Client: What is the target, and what is the starting design?

Consultant: The target is a glutaredoxin domain-containing protein from Alcaligenaceae, or possibly one domain of it, and the binder is a 73-residue minibinder.

Target: MHIALYTTAACDECAKTKAALVARGIRFTERSVAEHQRALVAKGFDGPPVIAFSVESELVTWQGYRQDLIDLLADLIEYGLLPRHGFRDLCDARDAVLTRFQAMQHIRGHQLDADEFFADHGKHPLYRGAVLLDWLGY

Starting design: QSAEEEEMRRQMREFFGSMSRSKLEELLQIVKKKIRELEKKIEREGGNASPKDLRYLRRLLKVKRMLEMILAQ

Predicted structure:
Amino acid sequence: MHIALYTTAACDECAKTKAALVARGIRFTERSVAEHQRALVAKGFDGPPVIAFSVESELVTWQGYRQDLIDLLADLIEYGLLPRHGFRDLCDARDAVLTRFQAMQHIRGHQLDADEFFADHGKHPLYRGAVLLDWLGY
Amino acid sequence: QSAEEEEMRRQMREFFGSMSRSKLEELLQIVKKKIRELEKKIEREGGNASPKDLRYLRRLLKVKRMLEMILAQ
């Protein structure tokens, strides 16, 4: 898995993000926002830092310093994603990480409305499995 | 109707397919307990039940119905 971090000079949130990634032992490629500005704007980002990576053919991205998401990313790297289908062990599933797309797939598999989930918990690129399981009533 | 129910059951089987029958029964009991607890909370609150709790009850009832449909096969 290749993690890209887009930064500018003199950016406090970029420094915090870098420090958090290093503290968790997460390897990343740093890229200049100036050299990638059109691509970042086309994808809807309006400021550094931006984190981007692909996992199981899904692009995961966010902007800003997000310690909560960096902690989830560290666990994703170490333990992997929640399986797409089934829950072999509810305790393991509660501790797992899932992408927003996986959360939507699980919710749709229950014939429920993902917008209710996003209203309850926010629209984030990553979630802890327990957040989804509690919301489903498991 | 019947074809639509079978398509829904097929989609749910595909989604829950790695789960054993005993695991599905465990999930059903968890959901039933939460429904009972939530119904008691709503009853105690009378006409002051929160919209969020009512939406949660509706969601739990739908999840219960789906698990029951899967288990009835």
């Amino acid at each position: 898995m290749h993690i890209a971090l887009y930064t500018t000079a003199a950016c406090d949130e970029c420094a915090k993000t870098k420090a958090a990634l290093v503290a968790r032992g997460i390897r990343f490629t740093e890229r200049s926002v100036a050299e990638h500005q059109r691509a970042l704007v086309a994808k809807g980002f309006d400021g550094p830092p931006v984190i981007a990576f692909s996992v199981e053919s899904e692009l995961v991205t966010w902007q800003g310093y997000r310690q909560d998401l960096i902690d989830l990313l560290a666990d994703l790297i170490e333990y992997g994603l929640l399986p797409r289908h089934g829950f072999r062990d509810l305790c393991d599933a509660r501790d797992a990480v899932l992408t927003r797309f996986q959360a939507m797939q699980h919710i749709r598999g229950h014939q429920l409305d993902a917008d209710e989930f996003f209203a309850d918990h926010g629209k984030h690129p990553l979630y802890r499995g327990a957040v989804l399981l509690d919301w489903l009533g498991y | 109707q019947s074809a639509e129910e079978e398509e829904m059951r097929r989609q749910m089987r595909e989604f829950f397919g790695s789960m054993s029958r005993s695991k599905l029964e465990e999930l059903l009991q968890i959901v039933k307990k939460k429904i009972r607890e939530l119904e008691k909370k709503i009853e105690r609150e009378g006409g002051n039940a929160s919209p969020k709790d009512l939406r949660y009850l509706r969601r739990l009832l739908k999840v219960k119905r789906m698990l029951e449909m899967i288990l009835a096969q």

Structures and outcomes here are computed rather than measured, with each substitution's effect inferred from how a prediction model scores the interface.

Client: How does the binder sit?

Consultant: Its first helix lies against target H106, H110 and Q111 and reaches the loop around G86. The second covers target L90, G137 and Y138, while the third meets L112, E116, D134 and W135.

Client: What does K34M do to the binder?

Consultant: It is predicted to weaken binding greatly. K34, in helix 2, rests against target G137, and with methionine the model cannot place the binder reliably. The positive charge may matter near the end of the target chain, but that contact alone does not explain the loss.

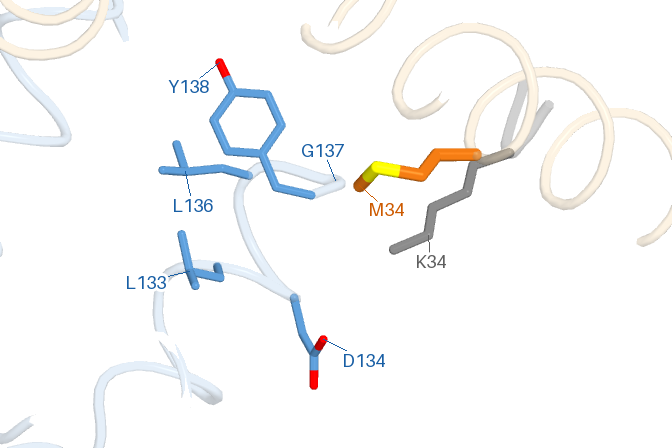
K34M near target D134, G137 and Y138, with the old side chain gray, the new one orange and target residues blue. These views use one predicted model apiece and draw its polar contacts as dashes; only those that persist from model to model count as bonds in the text.

Client: And L27E, in the same helix?

Consultant: Predicted binding is reduced. Leucine touches target L90 and Y138, whereas glutamate keeps only L90. Despite some new contacts elsewhere, binder V31 leaves Y138 and R59 loses its salt bridge to target E116. A charge probably suits this hydrophobic patch poorly.

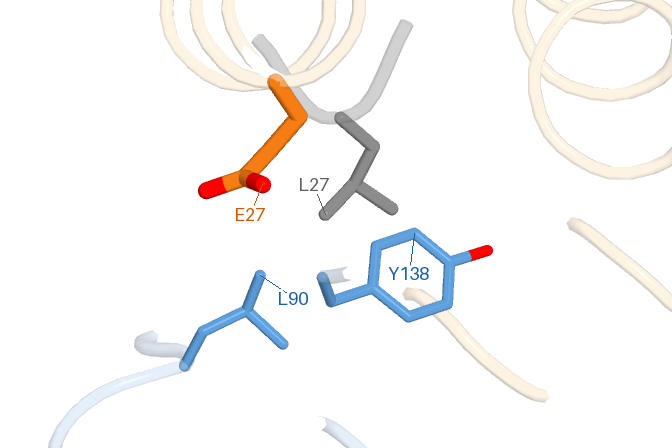
L27E beside target L90 and Y138.

Client: What about R59F in helix 3?

Consultant: That mutant is far inferior by the score. Arginine lies against target L112 and W135, pairs with E116 and hydrogen-bonds to the W135 backbone. Phenylalanine can make neither polar interaction, which may be why no dependable pose emerges.

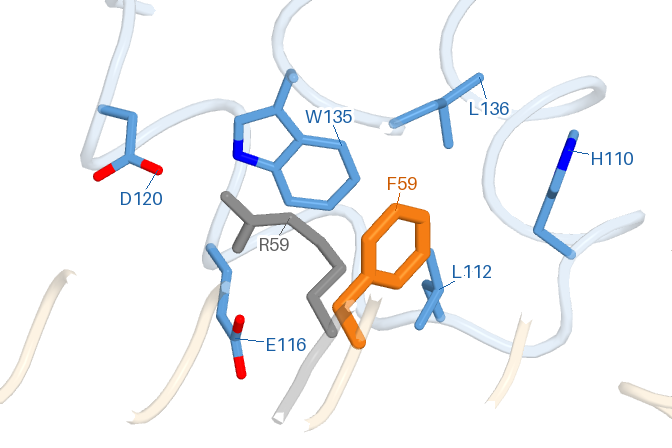
R59F among target L112, E116, D120 and W135.

Client: How does F15E fare in helix 1?

Consultant: It is computed to be strongly unfavorable. F15 sits against target H106 and H110, and its backbone bonds to that of G86. With glutamate the binder's placement becomes uncertain, perhaps because a carboxylate is costly to bury there.

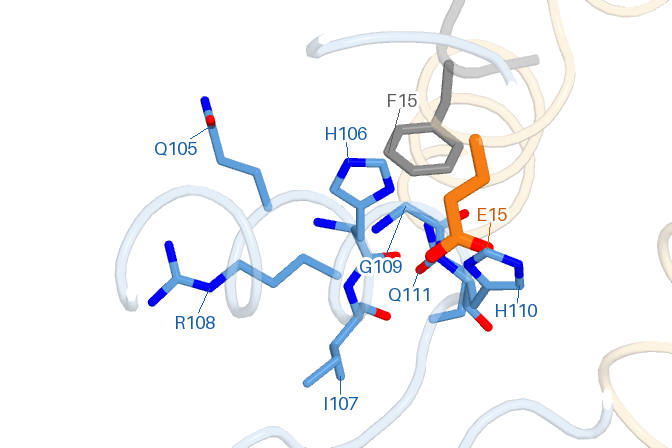
F15E near target H106, G109 and H110.

Client: What happens with V31I?

Consultant: Predicted binding is essentially unchanged. This helix 2 side chain trades target Y138 for G137, while binder K34 leaves G137. The extra carbon seems only to redistribute contacts, so valine stays.

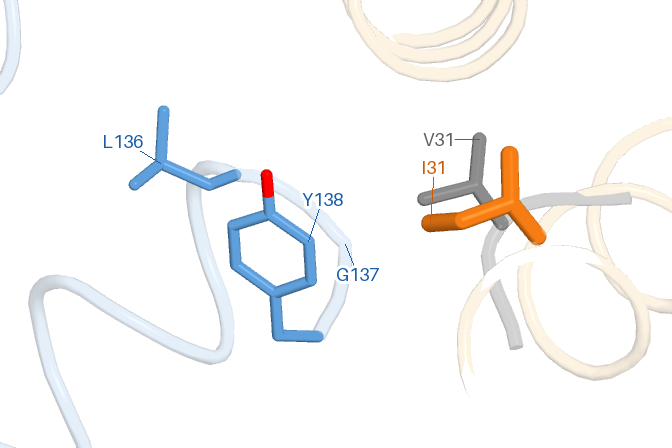
V31I beside target G137 and Y138.

Client: And K52R?

Consultant: It is markedly inferior by the score. K52, in helix 3, only grazes target D120. The mutant docks differently, with arginine against target Y79 and forming salt bridges with D75 and E78. Those belong to another pose, so they add nothing to the original interface. The starting sequence remains the working design.

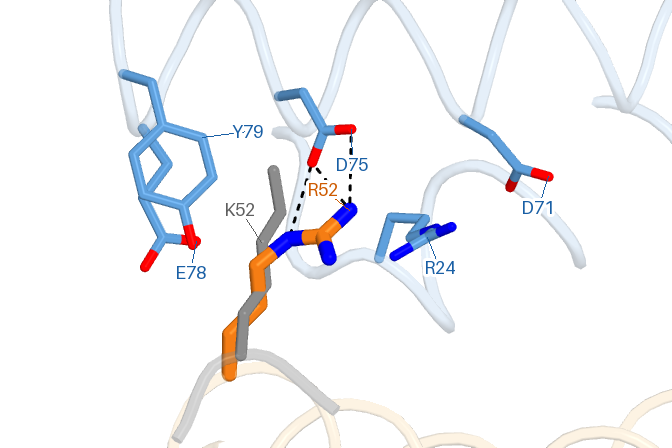
K52R with target D75, E78 and Y79.

Client: What does L27M give?

Consultant: Predicted binding is improved, and this becomes the working design. Methionine keeps target Y138, though it gives up L90. Binder M12 now reaches target Q111, V31 reaches G137, and K23 hydrogen-bonds to the R88 backbone. A flexible, nonpolar side chain may let the surrounding interface settle more closely.

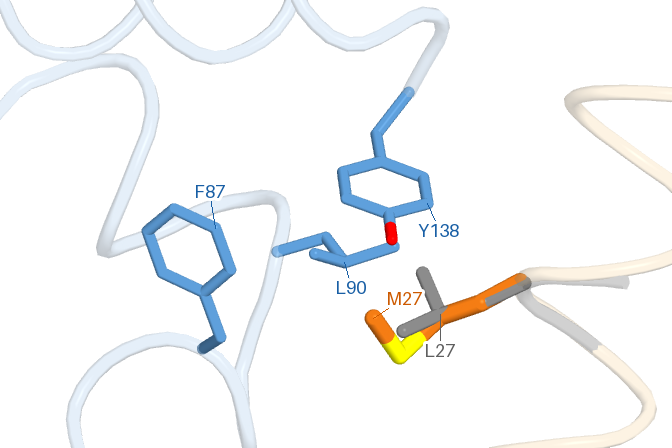
L27M near target F87, L90 and Y138.

Client: On that background, what about M19T?

Consultant: The score hardly moves, so methionine stays. In the loop after helix 1, M19 leans on target F87, while threonine hydrogen-bonds to that residue's backbone. The new bond may offset the loss of binder K23's bond to R88 and of F15's contacts with F87 and H110.

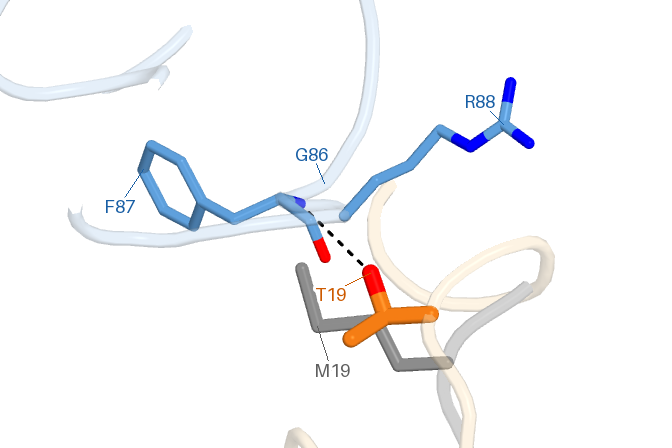
M19T beside target G86, F87 and R88.

Client: And F15N?

Consultant: Predicted binding is about the same, and F15 is retained. Asparagine touches target G109 in place of the ring's F87, H106 and H110. The ring therefore looks dispensable here, suggesting that charge was glutamate's problem, although that mutant had a different background.

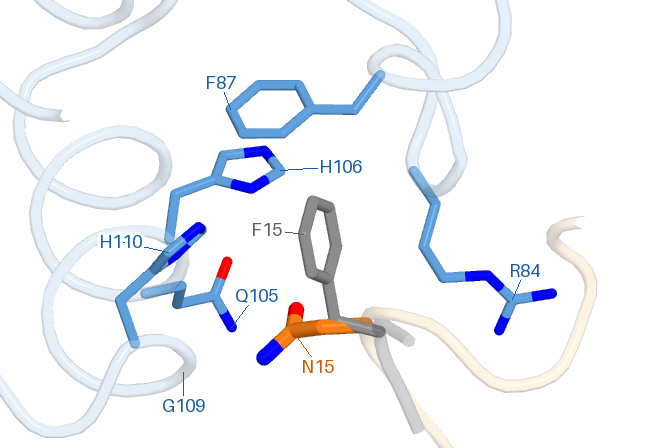
F15N near target F87, H106, G109 and H110.

Client: What is the effect of R59A?

Consultant: It is predicted to weaken binding severely. In the working design, arginine pairs with target D120 as well as E116, besides its L112 and W135 contacts. Alanine leaves no convincing pose. Since a large ring and a small methyl both fare badly, arginine's charge and hydrogen bonding probably matter.

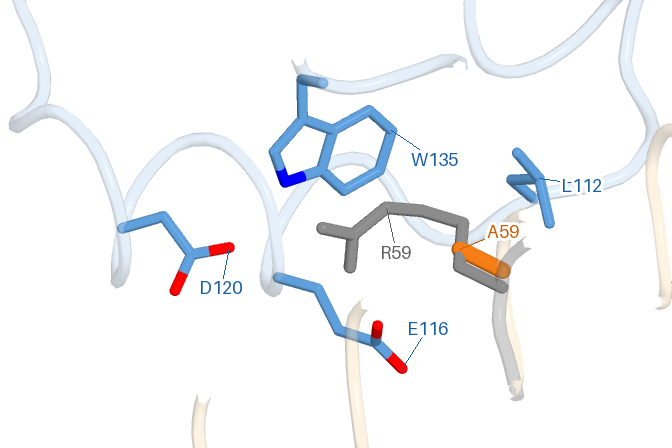
R59A facing target L112, E116, D120 and W135.

Client: How about V63I, also in helix 3?

Consultant: This substitution is computed to be highly unfavorable. Valine touches target Y138, and isoleucine adds L112 and L136. However, contacts shift along helix 1, where binder M12 leaves target Q111 and F16 leaves H110. The added bulk may disturb the overall fit even as it makes more local contact.

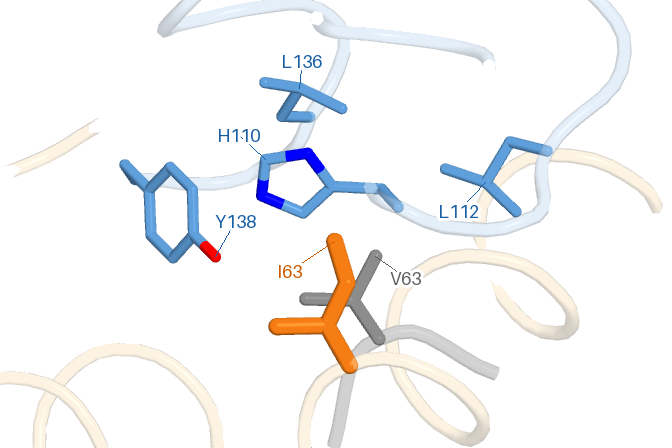
V63I among target H110, L112, L136 and Y138.

Client: What does K23D do in helix 2?

Consultant: It leaves predicted binding much as it was, and is not adopted. Lysine lies along target R88 and bonds to its backbone, while aspartate scarcely reaches it. Neither that bond nor the positive charge appears essential.

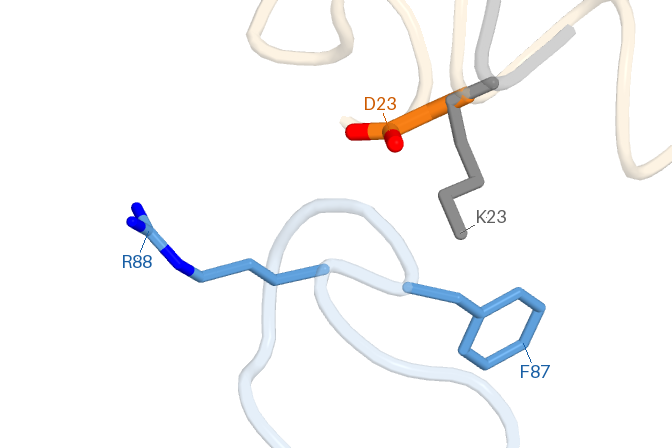
K23D near target F87 and R88.

Client: And V63H?

Consultant: Predicted binding is sharply reduced. Histidine replaces valine's snug contact with target Y138, and the model finds no reliable arrangement. Together with isoleucine, this suggests little room for a larger side chain.

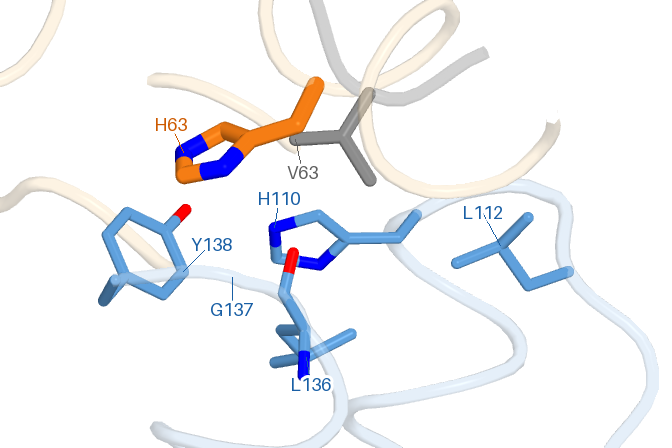
V63H near target H110, L112 and Y138.

Client: What comes of Y56D?

Consultant: It is computed to be roughly neutral, so tyrosine stays in helix 3. The hydrogen bond to the target D134 backbone disappears, aspartate sits near the like-charged D120, and binder R59 loses its D120 salt bridge. The contacts do not explain this tolerance, but they suggest that both lost interactions are expendable.

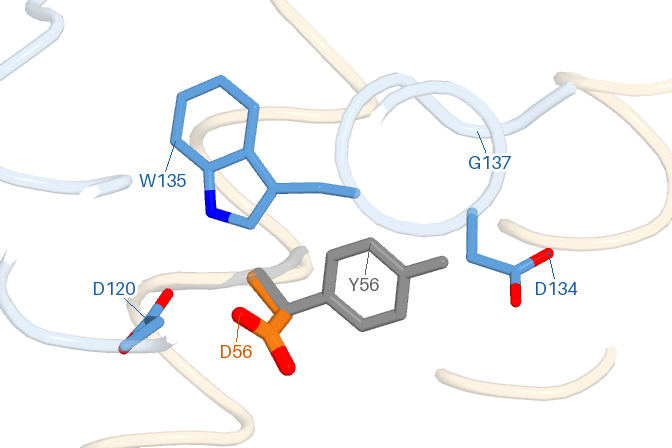
Y56D near target D120, D134 and W135.

Client: What about K23L?

Consultant: It is superior by the score and joins L27M in the working design. Leucine gives up the backbone bond to target R88 but nestles against F87, R88 and L90. Binder E26 also reaches L90 and L67 reaches Y138, although K34 loses a salt bridge to target D134. Covering the nonpolar patch probably outweighs the polar losses.

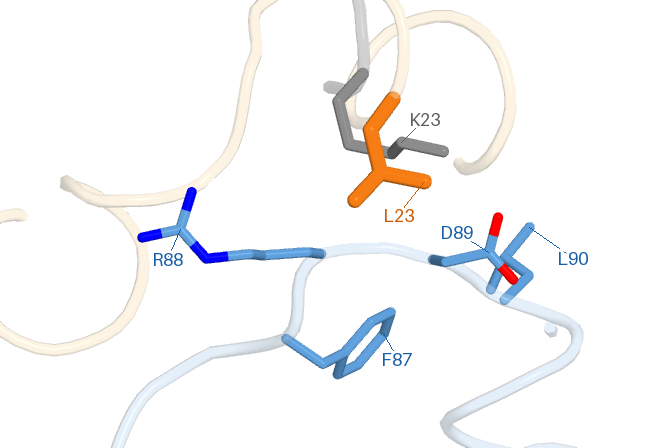
K23L beside target F87, R88 and L90.

Client: And F15Y?

Consultant: Predicted binding is effectively unchanged, so phenylalanine stays. Both rings contact target H85, G86, H106, G109 and H110. Tyrosine adds a hydrogen bond to H106, but the backbone bond to G86 goes, perhaps canceling any gain.

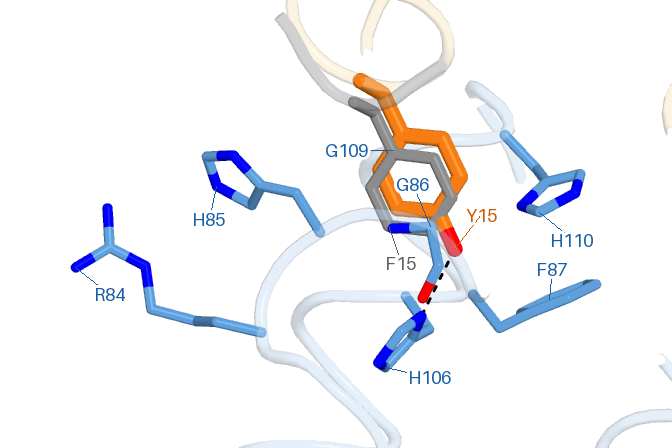
F15Y among target H85, G86, H106, G109 and H110.

Client: Which design is best overall?

Consultant: K23L/L27M, which is superior to the start by the score and has a confidently predicted interface.

Final design: QSAEEEEMRRQMREFFGSMSRSLLEEMLQIVKKKIRELEKKIEREGGNASPKDLRYLRRLLKVKRMLEMILAQ

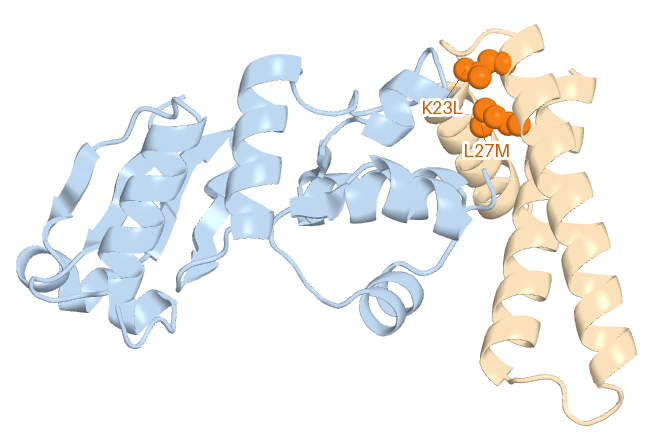
The final complex, with the target pale blue, the binder pale orange and the K23L/L27M side chains as orange spheres.

Client: So what does this target want from a binder?

Consultant: The predictions favor nonpolar side chains over target F87, L90 and Y138, with leucine at binder position 23 and methionine at 27. They favor arginine at 59, facing target E116 and W135, and compact valine at 63 against Y138. Position 15, by target H106 and H110, accepts uncharged residues of different sizes, while 19, 31 and 56 tolerate the substitutions tried. Lysine is preferred at 34 and 52, for less clear reasons. The changes to avoid are glutamate at 15 or 27, added bulk at 63 and loss of the arginine at 59.